Designing an antibody Fv against a transcription-repair-coupling factor domain

The target is a transcription-repair-coupling factor C-terminal domain-containing protein from Planctomycetota.

Target sequence: MLEDELNDLFGRICPEVQKLLELAEIRILASAAGMRAITLNGNDIVFSLEKDNSKKVIDIFAKAPGKLRIPDPLTAYIRLESKYLEPDTICAVLRKMLRKKG

Starting Fv, numbered sequentially along each chain: VH: EVQLVESGGGLVQPGGSLRLSCAASGFTFSYLAMNWVRQAPGKGLEWVSYIKYGGNVKYYADSVKGRFTISRDNAKNSLYLQMNSLRAEDTAVYYCARDGTYDDGYITFYGLSYWGQGTLVTVSS VL: DIVMTQSPLSLPVTPGEPASISCRSSQSLQDSNGTHWLDWYLQKPGQSPQLLIYLASKRASGVPDRFSGSGSGTDFTLKISRVEAEDVGVYYCMQDLESPTFGQGTRLEIK

This is the structural model for those sequences.
């Protein structure tokens, strides 16, 4: 949505601005999903949750690739194979996972 | 009370096929990942396969890749293992095992928290 | 695959005495977040396995506090402070850092 408005005003968005918009979307979607932080640590994508996990939060991870690890109620990890750890691939996975419609 | 009940074991010839089932009750099946683990007679434990609670993410031990398929039906609280191209070394008791727990509204994924009683598969000519 | 090696493979114990079981892995079981993905299971005679210890040191629900787990990296230990007759069976360690693999088992017996 915001990307379309910028394209209308300024022509094609340069790749750097487009990446910033993608990261901003992920942050907005994560906050709406109850995630305080998303970090990459080694081969793990680590999700820090605002509240103890619940069915609604866990449903977001249901189709995410990789084995889900939840060592405590505020922390979830997804370990991806190295071939999926490219930045654009990680962003695509996160956007698809977080954009789920109920 | 949590229950996992395996079925579908039996005697089958090498190269044959068999489908195992695991009926779950006493917990919210759709919240938890599931595993198959087997134990050959007189031997130790061997992990066979994993399926995530959503049903779309699956992993297999190298010894069974391409021959076994794990699946689940969350509406029926059921886990399955389709075993094709069976070999003598597949002879074992097959357990279904639940991954993690759901307690007081919280989910944790650690360990194989509950195991069924197992079903025996014998592959013999 | 990560190879799990247990010792001893057979452990006769007098009731009331402590017991200790060692488990070594072919590579570290500590993930990048400091968590050790090592479990202990007990299979009593004629029964299916049951979870005792997860994440190296945490007791599963209903497990008596005479059971404790410790260790890090590649070396892990299960201790029973005072063995009871109901503790007989085969003890397995399992790594869950990658596709799970079990140790070969330690048979605990009352002598």
């Amino acid at each position: 949505m915001l990307e379309d408005e910028l394209n209308d005003l300024f022509g094609r968005i340069c790749p750097e601005v487009q990446k910033l918009l993608e990261l901003a979307e992920i942050r907005i979607l994560a906050s709406a999903a109850g995630m305080r932080a998303i970090t990459l640590n080694g081969n793990d994508i680590v999700f820090s949750l605002e509240k103890d996990n619940s069915k609604k939060v866990i449903d977001i991870f249901a189709k995410a690739p990789g084995k889900l690890r939840i060592p405590d109620p505020l922390t979830a990890y997804i370990r991806l194979e190295s071939k999926y750890l490219e930045p654009d691939t990680i962003c695509a996975v996160l956007r698809k996972m977080l954009r789920k419609k109920g | 009370e949590v229950q996992l009940v395996e079925s579908g074991g039996g005697l089958v010839q090498p190269g044959g096929s068999l489908r195992l089932s695991c009926a779950a009750s006493g917990f919210t099946f759709s919240y938890l990942a599931m595993n198959w683990v087997r134990q050959a007679p007189g031997k130790g434990l061997e992990w066979v396969s994993y399926i995530k609670y959503g049903g779309n993410v699956k992993y297999y031990a190298d010894s069974v890749k391409g021959r076994f398929t794990i699946s689940r039906d969350n509406a029926k609280n059921s886990l399955y293992l389709q075993m094709n191209s069976l070999r003598a070394e597949d002879t074992a008791v097959y357990y279904c095992a639940r991954d993690g727990t759901y307690d007081d509204g919280y989910i944790t994924f650690y360990g194989l928290s509950y195991w069924g009683q197992g079903t025996l598969v014998t592959v013999s000519s | 695959d990560i190879v799990m090696t247990q010792s001893p493979l057979s452990l006769p114990v007098t009731p009331g005495e402590p017991a200790s079981i060692s488990c070594r892995s072919s590579q570290s079981l500590q993930d990048s977040n400091g968590t050790h993905w090592l479990d202990w299971y007990l299979q009593k005679p004629g029964q299916s396995p049951q979870l005792l210890i997860y994440l190296a040191s945490k007791r599963a629900s209903g497990v008596p506090d005479r059971f404790s787990g410790s260790g890090s990296g590649t070396d892990f230990t299960l201790k029973i402070s005072r063995v009871e007759a109901e503790d007989v069976g085969v003890y397995y360690c399992m790594q869950d850092l990658e596709s799970p693999t079990f140790g070969q088992g330690t048979r605990l017996e009352i002598k």

Every structure here, and the effect of every mutation, comes from a computational prediction and not from measurement.

1. What happens with VH Y31N and VL S32N? Prediction: the variant is about as likely to bind as before, by the model. VH N31 rests against target K55, which the tyrosine only grazes, while VL N32 stays against target N41 but loses the serine's hydrogen bonds to it. Gain and loss may cancel. The starting design remains the current lead.

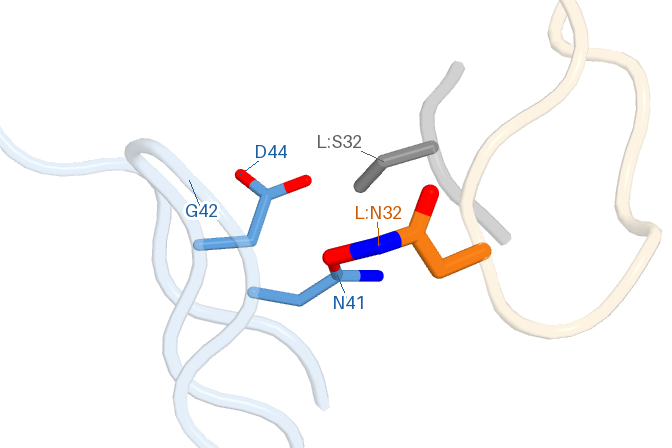
VL S32N beside target N41, G42 and D44, with the old side chain gray, the new one orange and target residues blue. Throughout, dashed lines are the polar contacts of just the one model drawn; only those that persist from model to model count as bonds in the text.

2. What does VH G54N/Y106E do? Prediction: it is expected to be a stronger binder. In CDR-H2, N54 packs against target A62 and hydrogen-bonds to its backbone, where glycine hardly makes contact, and VH N56 gains a bond to the same backbone. In CDR-H3, E106 loses the tyrosine's contact with target P73 and puts a negative charge near target D52. The new hydrogen bonds plausibly outweigh that repulsion, though neither mutation is tested alone. Both enter the current lead.

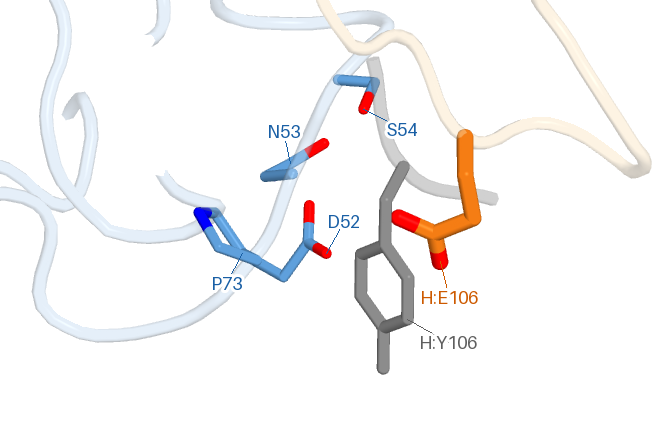
VH Y106E beside target D52, N53, S54 and P73.

3. How about VH F109E with VL N33R? Prediction: the pair is predicted to destabilize the complex severely. In the current lead, VH F109 lies against target L68 and I70, while VL N33 hydrogen-bonds to target N41 and touches V46 and Y77. The variant cannot be placed reliably, but burying a carboxylate against leucine and isoleucine would probably be costly.

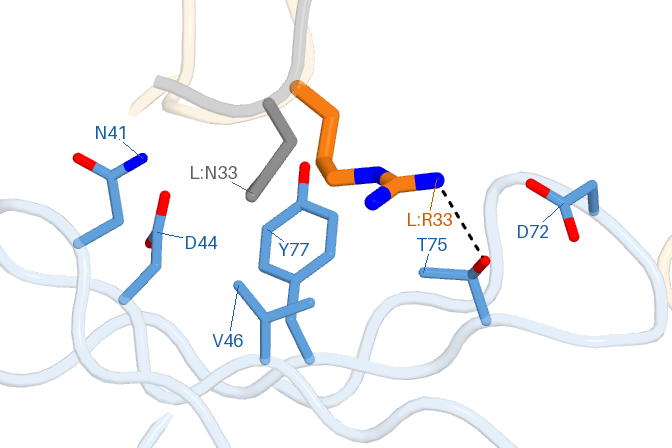
VL N33R among target N41, D44, V46 and Y77.

4. What follows from VH Y50R/I107S with VL E98P? Prediction: the Fv is far less likely to bind, by the model. VH Y50 normally leans on target K67, VH I107 covers target S54 and I58, and VL E98 only brushes the target. The new contacts are uncertain. Arginine may repel the lysine, serine offers little hydrophobic surface, and proline could reshape CDR-L3.

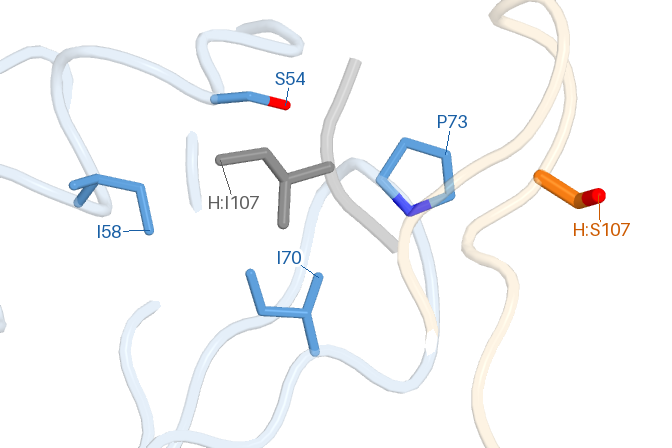
VH I107S, overlaid on the earlier design's pose, near target S54, I58, I70 and P73.

5. And VH V57R/Y59Q with VL E98Q? Prediction: a much weaker binder is expected. VH V57 sits against target P65, whereas the other two residues lie at the fringe of the interface. No dependable pose emerges, but the mutations make the binder more positive near target K67, R69 and R79, which may be unfavorable.

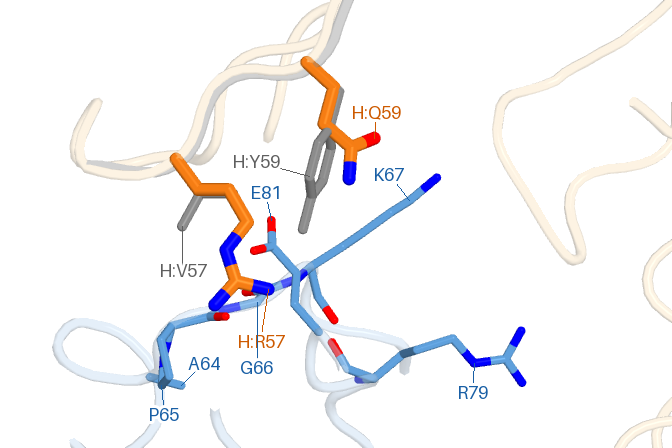
VH V57R/Y59Q, overlaid on the earlier design's pose, near target P65, G66, K67 and E81.

6. Where does VH Y53N with VL W37T take the design? Prediction: binding becomes less likely, by the model. VH Y53 packs against target I58, A62 and L68 and hydrogen-bonds to the helix backbone, while VL W37 spans target R69, P71 and Y77. The variant's placement is unresolved, but two small polar side chains probably cannot cover what these rings do.

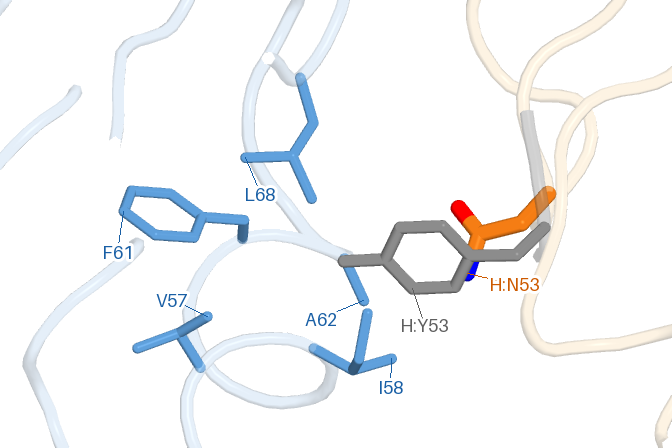
VH Y53N beside target I58, F61, A62 and L68.

7. What if VH Y50R is paired with VL T35I? Prediction: the complex is predicted to be strongly destabilized. Arginine again replaces the ring next to target K67, and isoleucine lacks the hydroxyl with which VL T35 bonds to target Y77. Without a trustworthy structure, either could be responsible.

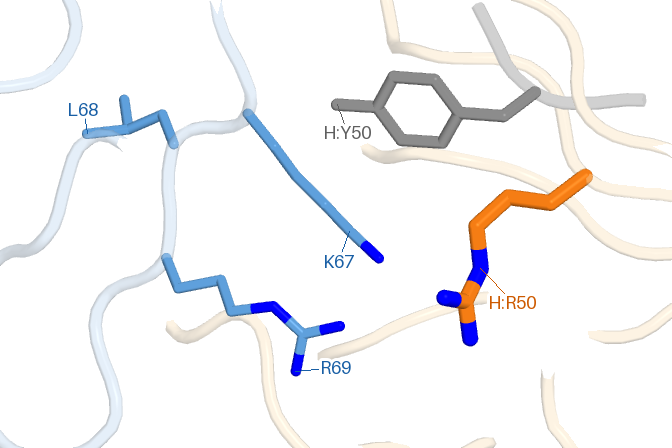
VH Y50R near target K67, L68 and R69.

8. How does VH Y53V/G105N fare? Prediction: it is expected to be a weaker binder. VH V53 keeps target A62 but loses I58, L68 and the tyrosine's hydrogen bonds, suggesting that valine is too short here. VH N105 skims target S54 just as glycine does, and VH I107 loses its backbone hydrogen bond to that serine.

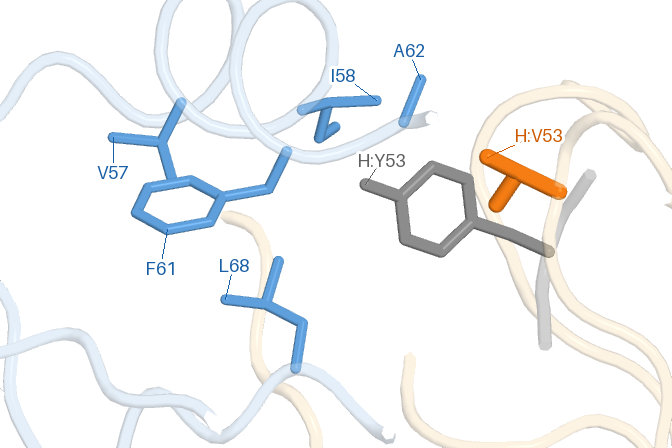
VH Y53V beside target I58, F61, A62 and L68.

9. What comes of VH I107M with VL N33Y? Prediction: by the model, this variant is much less likely to bind. A flexible side chain replaces the branched one on target I58, and a bulky ring replaces the small amide between target N41, V46 and Y77. Crowding in CDR-L1 is possible, but the pose is too uncertain to show it.

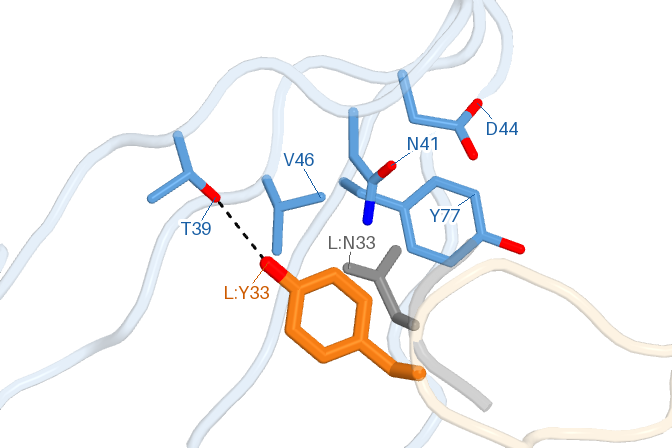
VL N33Y among target N41, D44, V46 and Y77.

10. What is the effect of VH Y50D/F109Y? Prediction: it is predicted to destabilize the complex greatly. Aspartate might seem a natural partner for target K67, yet it removes the ring that lies against that lysine. Tyrosine at VH 109 adds a hydroxyl near the hydrophobic target L68 and I70. Either may hurt, and no reliable pose separates them.

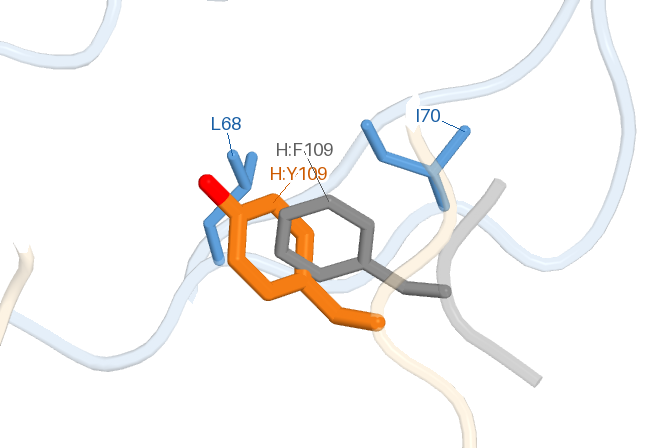
VH F109Y beside target L68 and I70.

11. What about VH Y50I/Y59R? Prediction: a far weaker binder is expected. The variant has no settled placement, though VH R59 could bring a positive charge close to target K67. Basic, acidic and aliphatic replacements of VH Y50 have all fared badly, always alongside other mutations, which hints that this lysine prefers an aromatic neighbor.

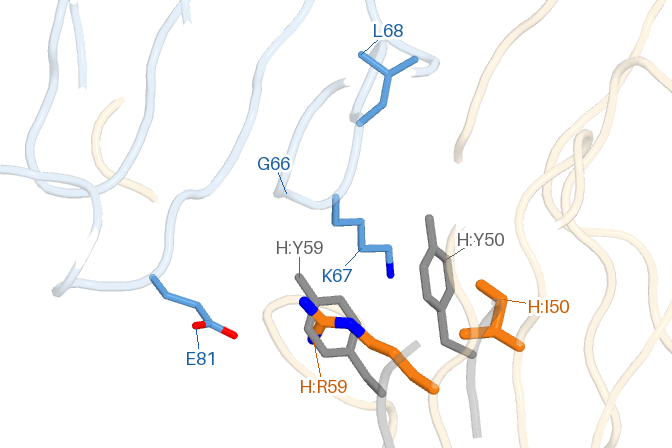
VH Y50I/Y59R near target G66, K67, L68 and E81.

12. What happens when VH Y53N comes with VL W37Y? Prediction: the Fv is far less likely to bind, by the model. Asparagine again shortens the side chain facing target I58 and L68, while tyrosine keeps a ring for target R69 and P71. The drop is nevertheless larger than with threonine in round 6, and with both poses uncertain, contacts do not explain why.

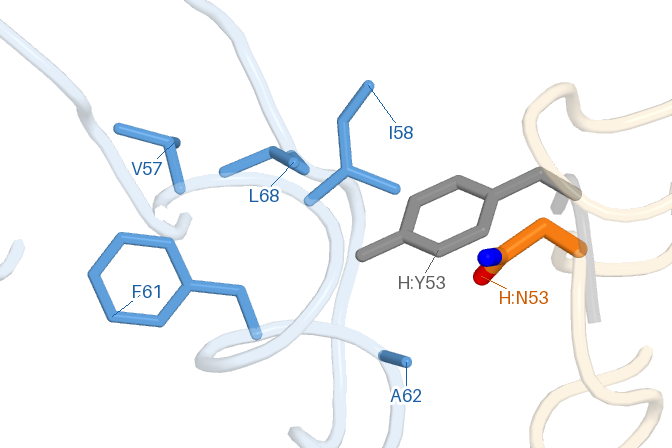
VH Y53N with target V57, I58, F61, A62 and L68.

13. How does the complex respond to VH Y59W with VL S32D/L55Q? Prediction: these mutations are predicted to destabilize it. In the current lead, VL S32 bonds to the backbone of target N41, VL L55 rests on target P71, and VH Y59 makes little contact. The new arrangement is unclear. Aspartate may repel target D44, and glutamine may suit the proline less than leucine does.

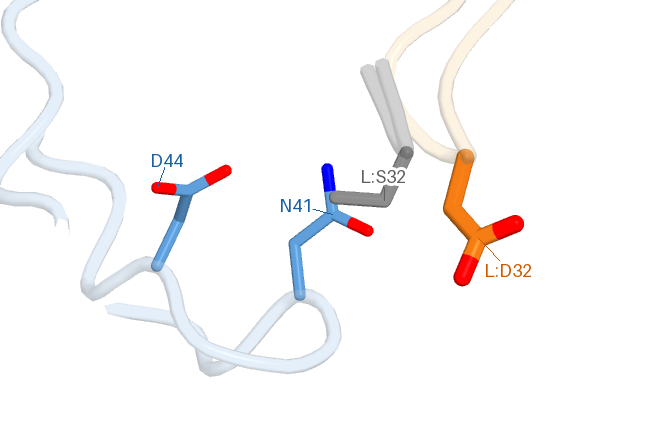
VL S32D beside target N41 and D44.

14. What does VH N56R/F109W bring? Prediction: it is expected to be a weaker binder. VH R56 gives up the asparagine's bond to the backbone of target A62, and neighboring VH K52, Y53 and N54 also lose contacts. VH W109 keeps target L68 and trades packing against I70 for a backbone-to-backbone hydrogen bond. A loosened CDR-H2 is a plausible cause. The round 2 design is still the current lead.

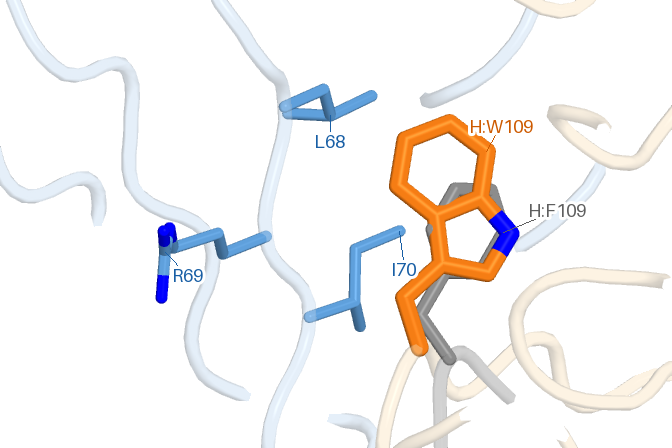
VH F109W beside target L68, R69 and I70.

15. And what of VH Y53M/F109L? Prediction: the pair is predicted to stabilize the complex greatly. VH M53 loses the tyrosine's hydrogen bonds and its contact with target I58 but, unlike valine, reaches both A62 and L68. VH L109 packs against target L68 and I70 and pairs with the I70 backbone. VH N56 adds bonds to the backbone of target K63 and A64, and VL D31 no longer sits close to the like-charged target D44, although VL S32 lets go of target N41. Slimmer hydrophobic side chains may let the loops seat better, but the credit belongs to the pair. Both join the current lead.

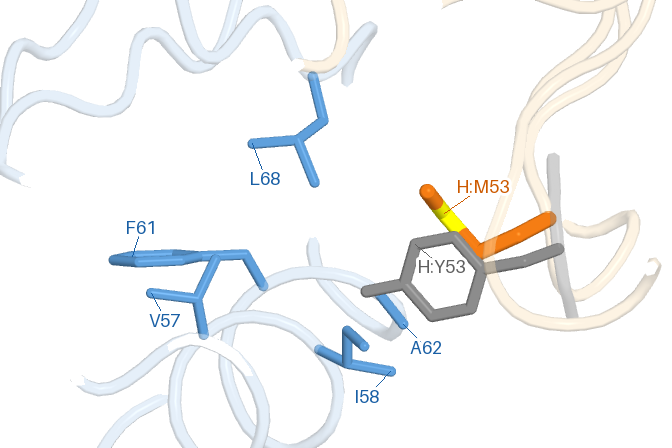
VH Y53M beside target I58, F61, A62 and L68.

16. What results from VL D31Y/L55I/L97Q? Prediction: the Fv is more likely to bind, by the model. VL Y31 exchanges the aspartate's hydrogen bonds to target N41 and Y77 for bonds to D44 and R79, while packing against N41, D44 and Y77. VL I55 keeps the contact with target P71, and VL Q97 keeps the backbone bond to target R79. VL D96 also gains a salt bridge to target R69. A neutral ring may suit the surroundings of target D44 better than an acid, though its effect is not isolated. All three mutations are kept.

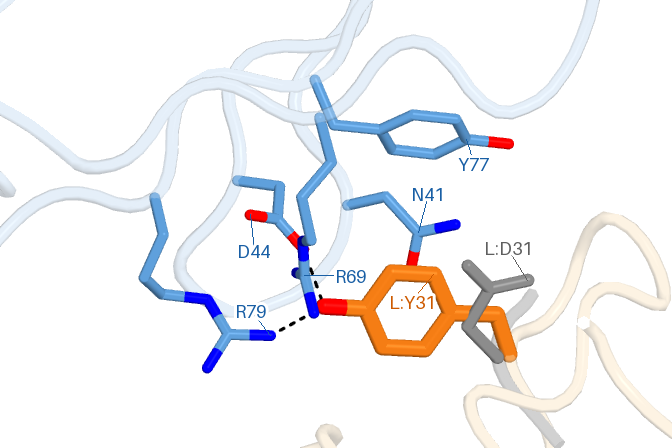
VL D31Y among target N41, D44, R69, Y77 and R79.

The best design carries VH Y53M/G54N/Y106E/F109L and VL D31Y/L55I/L97Q. Its interface is modelled with confidence, and it is expected to be a much stronger binder than the starting Fv.

Final sequences: VH: EVQLVESGGGLVQPGGSLRLSCAASGFTFSYLAMNWVRQAPGKGLEWVSYIKMNGNVKYYADSVKGRFTISRDNAKNSLYLQMNSLRAEDTAVYYCARDGTYDDGEITLYGLSYWGQGTLVTVSS VL: DIVMTQSPLSLPVTPGEPASISCRSSQSLQYSNGTHWLDWYLQKPGQSPQLLIYIASKRASGVPDRFSGSGSGTDFTLKISRVEAEDVGVYYCMQDQESPTFGQGTRLEIK

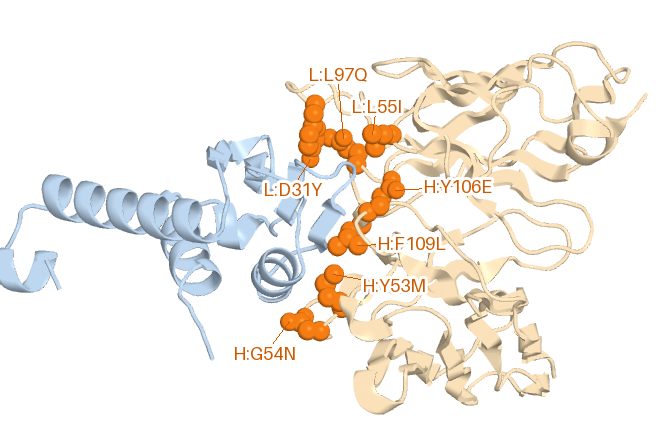
The whole final complex, with the target pale blue, the binder pale orange and side chains that differ from the start as orange spheres.

What, then, does this target want? The predictions favor hydrogen-bond donors for its exposed backbone from F61 to G66, supplied by VH K52, N54 and N56. For the hydrophobic patch of target I58, L68 and I70, they favor nonpolar side chains with reach but modest bulk: VH M53, I107 and L109. They also favor keeping aromatic VH Y50 against target K67 and VL W37 over target R69 and P71, with acidic VL D96 pairing with both basic residues. Around target N41, D44 and Y77, the preferred arrangement is VL Y31 with the small polar VL S32, N33 and T35.

The predictions disfavor extra positive charge near target K67, short side chains at VH 53, bulky ones at VL 33, charged or larger residues at VH 109, and replacing VH Y50 or VL W37. Because every round combines mutations, each of these preferences is an inference.